Mutating an antibody Fv against an actinomycete decarboxylase

The target is 2-oxo-4-hydroxy-4-carboxy-5-ureidoimidazoline decarboxylase from Actinomycetota. The site spans several helices and loops, mixing acidic side chains and arginines with a patch of phenylalanine and alanine.

Target sequence: MRELPRELSADELAPLFSGRTRLVDELAARDNPLVIAEEVALALPEEDRFAALAAHPRIGERSPEQHGGDTDVLAELARLNEEYERRFGFAFVVFVDGRPREKLLPVLRERLGRTRDQELETGLRELCRIARSRWTRTT

Starting Fv: VH: DVHLQESGPGLVKPSQSLSLTCYVTGYPISYRFISTWIRQFPGNKLEWMGYIIGPDLTNYNPSLKNRISITRDTSKNQFFLKLNSVTAEDTASYYCAASFVKNGYPRQYWGQGTTLTVSS VL: QIVLTQSPAIMSASPGEKVTLTCSASSTVRSSYLYWYQQKPGSSPKLWIYSSSYLASGVPARFSGSGSGTSYSLTISSLEAEDGASYFCHQNTDNSKTFGGGTKLEIK

A model of the two together, with the target as the first chain:
Amino acid sequence: MRELPRELSADELAPLFSGRTRLVDELAARDNPLVIAEEVALALPEEDRFAALAAHPRIGERSPEQHGGDTDVLAELARLNEEYERRFGFAFVVFVDGRPREKLLPVLRERLGRTRDQELETGLRELCRIARSRWTRTT
Amino acid sequence: DVHLQESGPGLVKPSQSLSLTCYVTGYPISYRFISTWIRQFPGNKLEWMGYIIGPDLTNYNPSLKNRISITRDTSKNQFFLKLNSVTAEDTASYYCAASFVKNGYPRQYWGQGTTLTVSS
Amino acid sequence: QIVLTQSPAIMSASPGEKVTLTCSASSTVRSSYLYWYQQKPGSSPKLWIYSSSYLASGVPARFSGSGSGTSYSLTISSLEAEDGASYFCHQNTDNSKTFGGGTKLEIK
């Protein structure tokens, strides 16, 4: 696994964060961007925090962190993801950490019961964990 | 590709409300869009009016806060502006705009604009 | 509220010249929230430069943006006839999200 870098360009950060968002541009101006990513993300204006999450694919879309599950689990995840996005207006973002998709169902159900402000913060923290994982696991 | 077009009445009497629709074609809108209204006065001064993002998160120019409403209907691929209690000072060209990340890059699309005149 | 001032309101230049347009802010603007728009007569504004220095998609490489704090500029390294337009700066640091008054660039 690779060490976290002292510097990353916006072009290097964009694939880690699923797009060239305001968060990516802000991080590219900083030393140790993956170390401070949560601090920077949570300090963004609300529209930019929202846009950072909106760039992330849903569970079941192409993502290197997601693993297979059976068709009943995938259908339920798709249904709950639609409910999540309808309720909050951004994707359900979770650092999967190798877990099978059926273990994500209770996480998604619990997070559906939270407030938008809670999920904006949680989603951003998870986005940053995903970005660090994408970097450290690249060989 | 993505196209936005404003539609509205063209002429409104003082003290009435104006209602504008932004029609979006070529891409399904979603709660991920920042859906924005901007106007341009005679003399070319531009004013940001407000946006809607997510299901119901709005942000309005403080000068308009008590008169403006922005809403969205993703099933119709449309978003809307309502401006109450208009005066001659509201005569302008009105633009809708949408911002989102597409294929990993920021994109911003504007309509062609529609002129609204407030006159008795 | 951050007021953006663009002077002069009208500027003329010939093809091949280097042109610099300025934008002054009444208080500090973060460079990542400073934008430039190009507008041609009869058309809507188009995002031209974002985060003060990044070119929007399709913008020619002869354009550049720079600045920090309260002073920003848009530069055209070698003016072409198609560059004649009005250019507006825009800030997204405060709730009013203001535009500058614009500079109309006329080609001689």

Binder residues are marked HC (heavy chain) or LC (light chain) and numbered sequentially along each chain; unmarked residues belong to the target. All structures and binding changes come from computational modelling rather than measurement.

The first step introduces phenylalanine in place of HC Tyr51 and leucine in place of LC Lys97, and predicted affinity is compromised. The phenylalanine still rests against Glu47 but cannot hydrogen-bond to it, while the leucine gives up a salt bridge to the same residue. Depriving one carboxylate of both partners probably explains the loss, and neither mutation is kept.

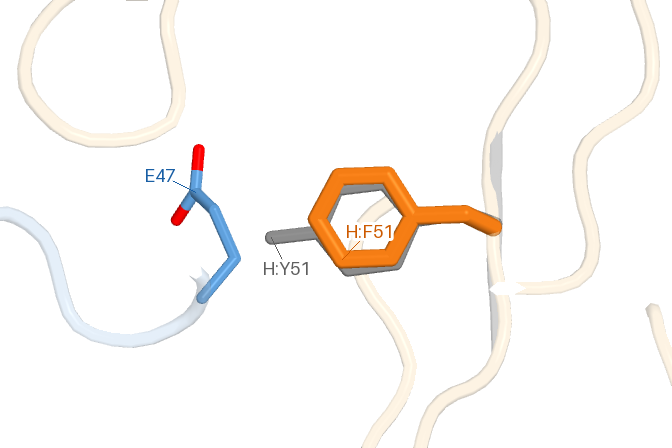
Phenylalanine in place of HC Tyr51 beside Glu47, with the old side chain gray, the new one orange and the target blue. Dashes in these pictures mark polar contacts in a single prediction; some don't hold up in repeat predictions, and the text doesn't count them.

Phenylalanine in place of HC Tyr31, with valine in place of HC Pro55, is modelled as affinity-enhancing. The tyrosine lies against Glu85 and Gly89; the phenylalanine also reaches Ala54, Phe90 and Ala91, a largely nonpolar surface that may suit a ring without a hydroxyl. The valine keeps proline's contact with Gly89 but not Phe88, and HC Asp56 loses its salt bridge to Arg116. Both mutations enter the parent sequence, the best design so far.

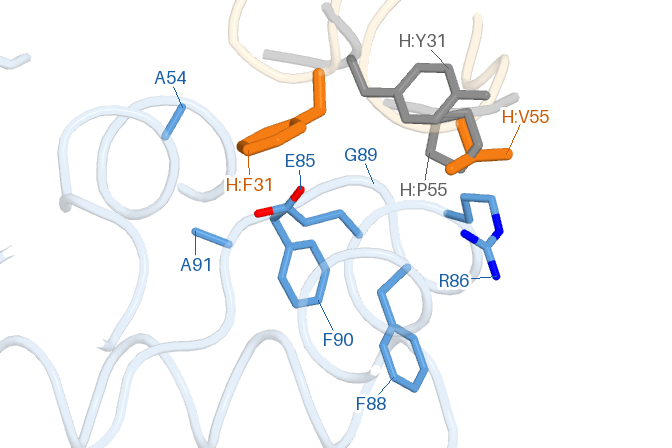
Phenylalanine in place of HC Tyr31 and valine in place of HC Pro55, near target Ala54, Glu85 and Phe88 through Ala91.

With phenylalanine in place of HC Ile53 and serine in place of LC Asn92, computed affinity stays about level with the parent sequence. The ring adds Glu47 to an existing contact with Phe50, and serine hydrogen-bonds to Arg22 as asparagine does. The extra contact brings no evident benefit, and the parent sequence is unchanged.

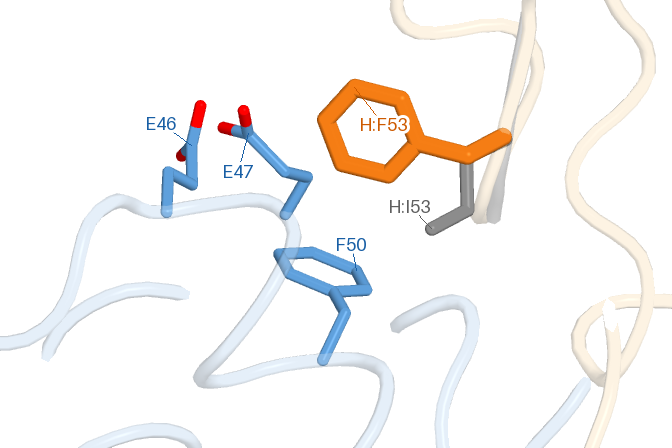
Phenylalanine in place of HC Ile53, near Glu46, Glu47 and Phe50.

The next step puts threonine in place of HC Gly54, serine in place of HC Leu57, tyrosine in place of HC Gly104 and arginine in place of LC Lys97. The set is predicted to be strongly detrimental and is discarded. Threonine meets Gly89, tyrosine adds Ser18 and Gly19 while retaining the backbone bond to Arg20, and arginine preserves the Glu47 salt bridge. Serine, however, trades packing against Phe50 for a hydrogen bond to Glu46, while HC Val55 leaves Gly89 and HC Pro106 leaves Arg20. The lost packing may outweigh the gains.

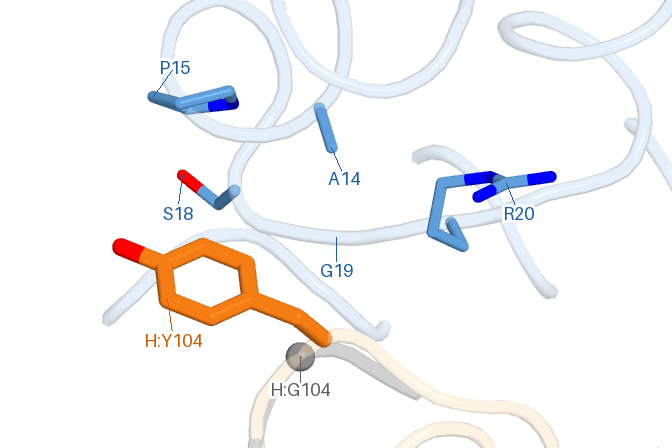
Tyrosine in place of HC Gly104, near Ser18, Gly19 and Arg20.

Introducing tyrosine in place of LC Arg30 and glycine in place of LC Ser51 severely compromises predicted affinity, so neither is kept. The arginine's salt bridge to Glu26 and the serine's hydrogen bond to Asp25 disappear. The binder also shifts, and HC Phe31 loses Ala54, Gly89 and Phe90, suggesting that these LC contacts help position the whole Fv.

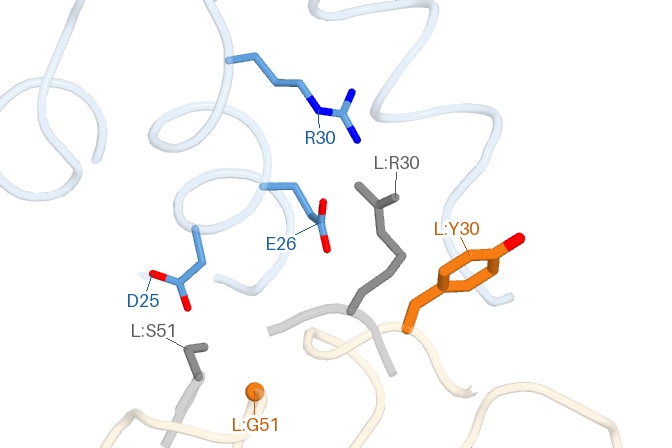
Tyrosine in place of LC Arg30 and glycine in place of LC Ser51, near target Asp25, Glu26 and Arg30.

Alanine in place of HC Phe31, with phenylalanine in place of both LC Tyr33 and LC Tyr54, is modelled as strongly affinity-reducing and is dropped. LC Phe33 still lies against Arg22 and Pro45, and LC Phe54 keeps Arg20 and adds Asp25. The alanine retains only Glu85, making the missing HC ring the likeliest cause.

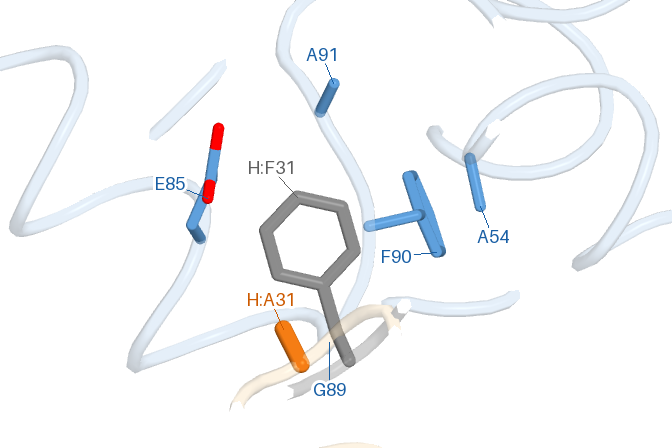
Alanine in place of HC Phe31, near target Ala54, Glu85 and Phe90.

Another step combines phenylalanine in place of HC Tyr105, leucine in place of LC Ser32, isoleucine in place of LC Tyr35 and histidine in place of LC Lys97. Expected affinity sinks far below that of the parent sequence, which stands. The HC position loses only a glancing contact with Arg20. Leucine and isoleucine, however, forfeit side-chain hydrogen bonds to Glu26 and Arg22 respectively, and histidine offers Glu47 a hydrogen bond instead of a salt bridge. This charged surface appears to need its polar partners.

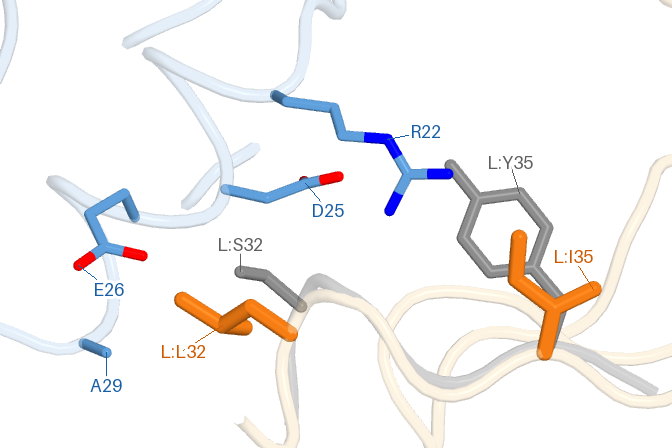
Leucine in place of LC Ser32 and isoleucine in place of LC Tyr35, near Arg22, Asp25 and Glu26.

Applied together, lysine in place of HC Ile34, alanine in place of HC Gly54 and serine in place of LC Asp94 are predicted to benefit binding. Where isoleucine makes no lasting contact, lysine forms a salt bridge with Glu47, a plausible source of the gain. Alanine settles against Gly89, which glycine only grazes, and HC Val55 moves from Gly89 to Phe50. LC position 94 has no stable contact either way. All three mutations join the parent sequence.

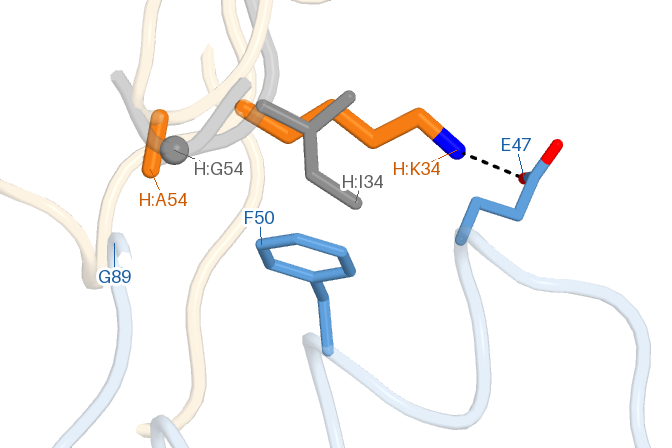
Alanine in place of HC Gly54 and lysine in place of HC Ile34, near Glu47, Phe50 and Gly89.

Restoring isoleucine in place of HC Lys34 and proline in place of HC Val55 gives a much lower predicted affinity, and the reversions are not kept. The lysine's bridge to Glu47 vanishes, as does the valine's packing against Phe50, Phe88 and Arg116. Either loss could contribute.

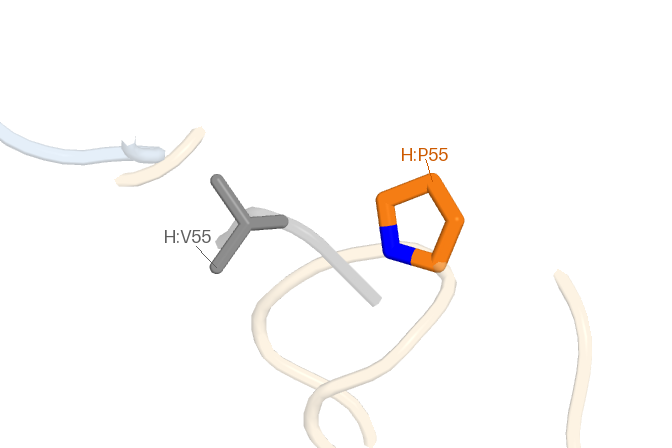
Proline in place of HC Val55, with the previous binder superimposed on the new pose.

Glycine in place of HC Phe31, paired with leucine in place of HC Tyr51, is computed to be strongly affinity-reducing and is set aside. Glycine merely brushes Gly89, vacating the surface covered by the ring, and leucine scarcely reaches Glu47 and cannot hydrogen-bond to it. The pair seems to weaken a nonpolar and a polar anchor at once.

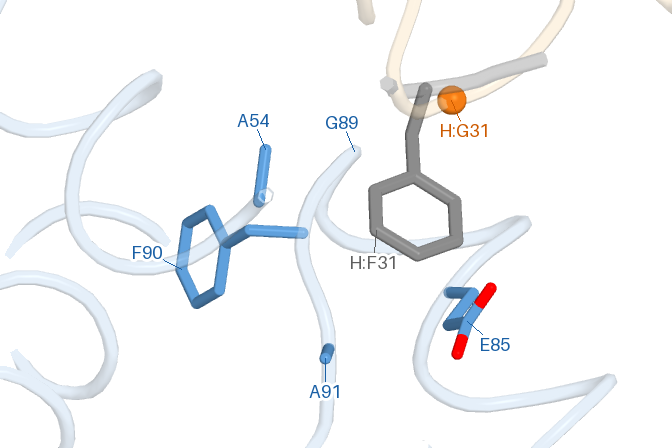
Glycine in place of HC Phe31, near target Ala54, Gly89 and Phe90.

With serine in place of LC Arg30 and arginine in place of LC Ser51, modelled affinity falls far below that of the parent sequence, which is retained. The Glu26 salt bridge is lost, along with the hydrogen bond from LC Tyr33 to Asp48. The new arginine pairs with Asp25 but sits near Arg20, where repulsion may offset that gain.

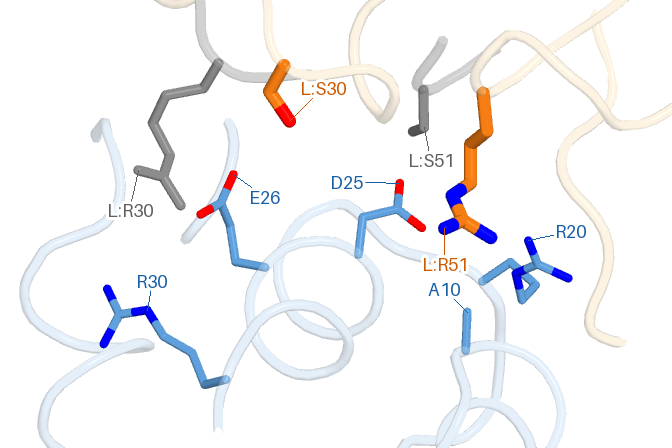
Arginine in place of LC Ser51 and serine in place of LC Arg30, near Arg20, Asp25 and Glu26.

The following step places tyrosine in place of HC Phe31, lysine in place of HC Arg32, threonine in place of LC Ser32 and aspartate in place of LC Tyr54. It is predicted to be detrimental and is not adopted. Tyrosine and threonine preserve the earlier contacts, with tyrosine adding a hydrogen bond to Glu85. Lysine keeps the bond to the backbone of target Ala54 but loses that to His56. Aspartate exchanges packing against Arg20 for a salt bridge, while bringing negative charge near Asp25. The lysine and aspartate are the more obvious suspects.

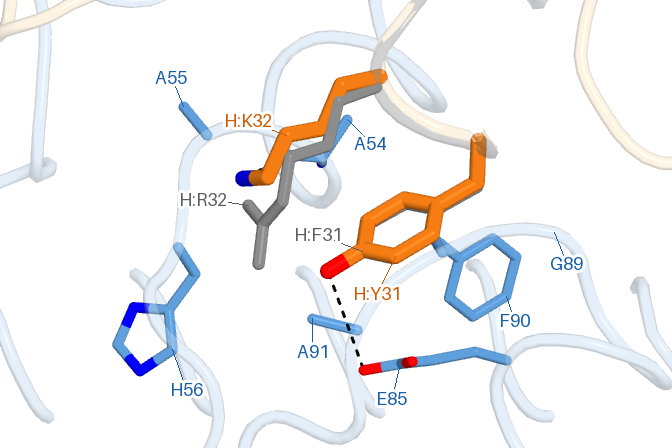
Tyrosine in place of HC Phe31 and lysine in place of HC Arg32, near target Ala54, His56 and Glu85.

Leucine in place of HC Phe31, introduced with asparagine in place of both HC Tyr51 and LC Lys97, sharply compromises expected affinity and is rejected. Leucine reaches only Glu85 and Phe90. HC Asn51 hydrogen-bonds to Glu47 without the ring's packing, and LC Asn97 loses the salt bridge. The smaller side chains apparently engage both regions less fully.

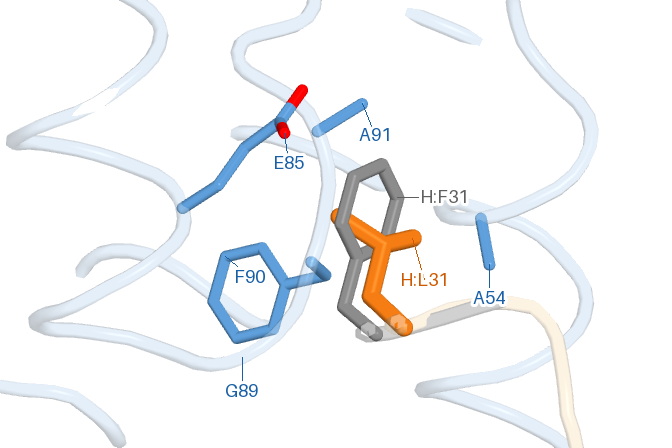
Leucine in place of HC Phe31, near target Ala54, Glu85 and Phe90.

Threonine in place of HC Pro28, leucine in place of HC Phe33, phenylalanine in place of HC Ile53 and serine in place of LC Asn92 are together modelled as affinity-enhancing and are kept. HC Phe53 adds Ala51 to the Phe50 contact, and LC position 92 only grazes Arg22 before and after. Elsewhere, HC Ala54 gains Phe50 and HC Val101 gains Ala55, while HC Val55 trades Phe50 and Phe88 for Gly89. Because the HC 53 and LC 92 pair is neutral in an earlier step, the gain may depend on the newer parent sequence or on HC positions 28 and 33. Neither position holds a steady target contact, so the cause remains uncertain.

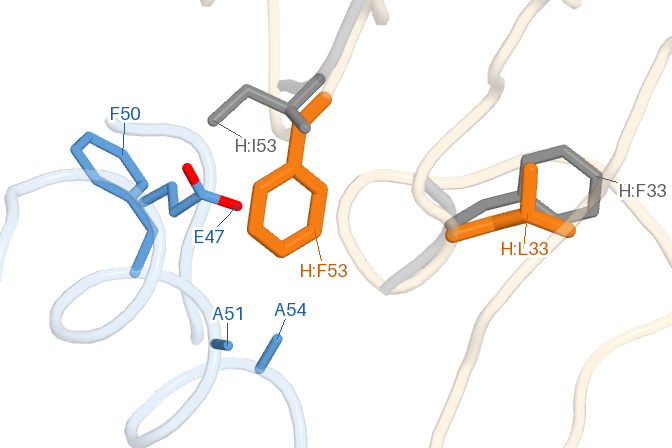
Phenylalanine in place of HC Ile53 and leucine in place of HC Phe33, with target Glu47, Phe50, Ala51 and Ala54.

This is the best design overall, with predicted binding far better than at the start: VH: DVHLQESGPGLVKPSQSLSLTCYVTGYTISFRLKSTWIRQFPGNKLEWMGYIFAVDLTNYNPSLKNRISITRDTSKNQFFLKLNSVTAEDTASYYCAASFVKNGYPRQYWGQGTTLTVSS VL: QIVLTQSPAIMSASPGEKVTLTCSASSTVRSSYLYWYQQKPGSSPKLWIYSSSYLASGVPARFSGSGSGTSYSLTISSLEAEDGASYFCHQSTSNSKTFGGGTKLEIK

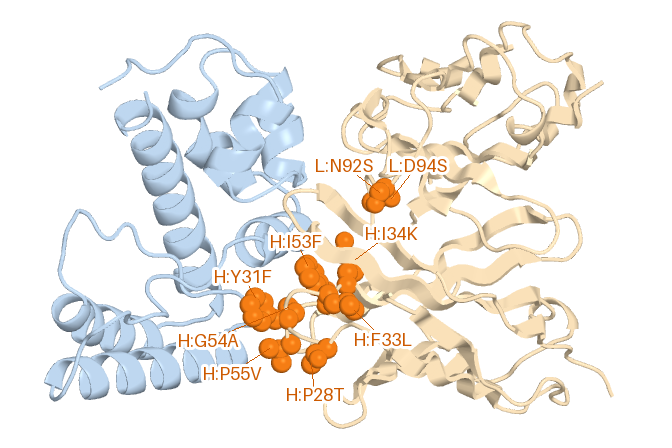
The final complex, with the target pale blue, the binder pale orange and side chains that differ from the start as orange spheres.

The predictions favor phenylalanine at HC 31 over the patch around Phe90, and nonpolar side chains at HC 53, 54, 55 and 57 around Phe50 and Gly89. They also favor surrounding Glu47 with lysines at HC 34 and LC 97 and tyrosine at HC 51, while HC Arg32 bonds to the target backbone. Glu26 is best served by LC Arg30 and LC Ser32, Asp25 by LC Ser51, and Arg20 and Arg22 by LC tyrosines.

Since every step combines mutations, these individual preferences are inferences. On that basis, the predictions argue against shrinking HC Phe31, stripping polar partners from Glu47 or Glu26, and placing charges at LC 51 or 54, where attraction to either Arg20 or Asp25 risks repulsion from the other.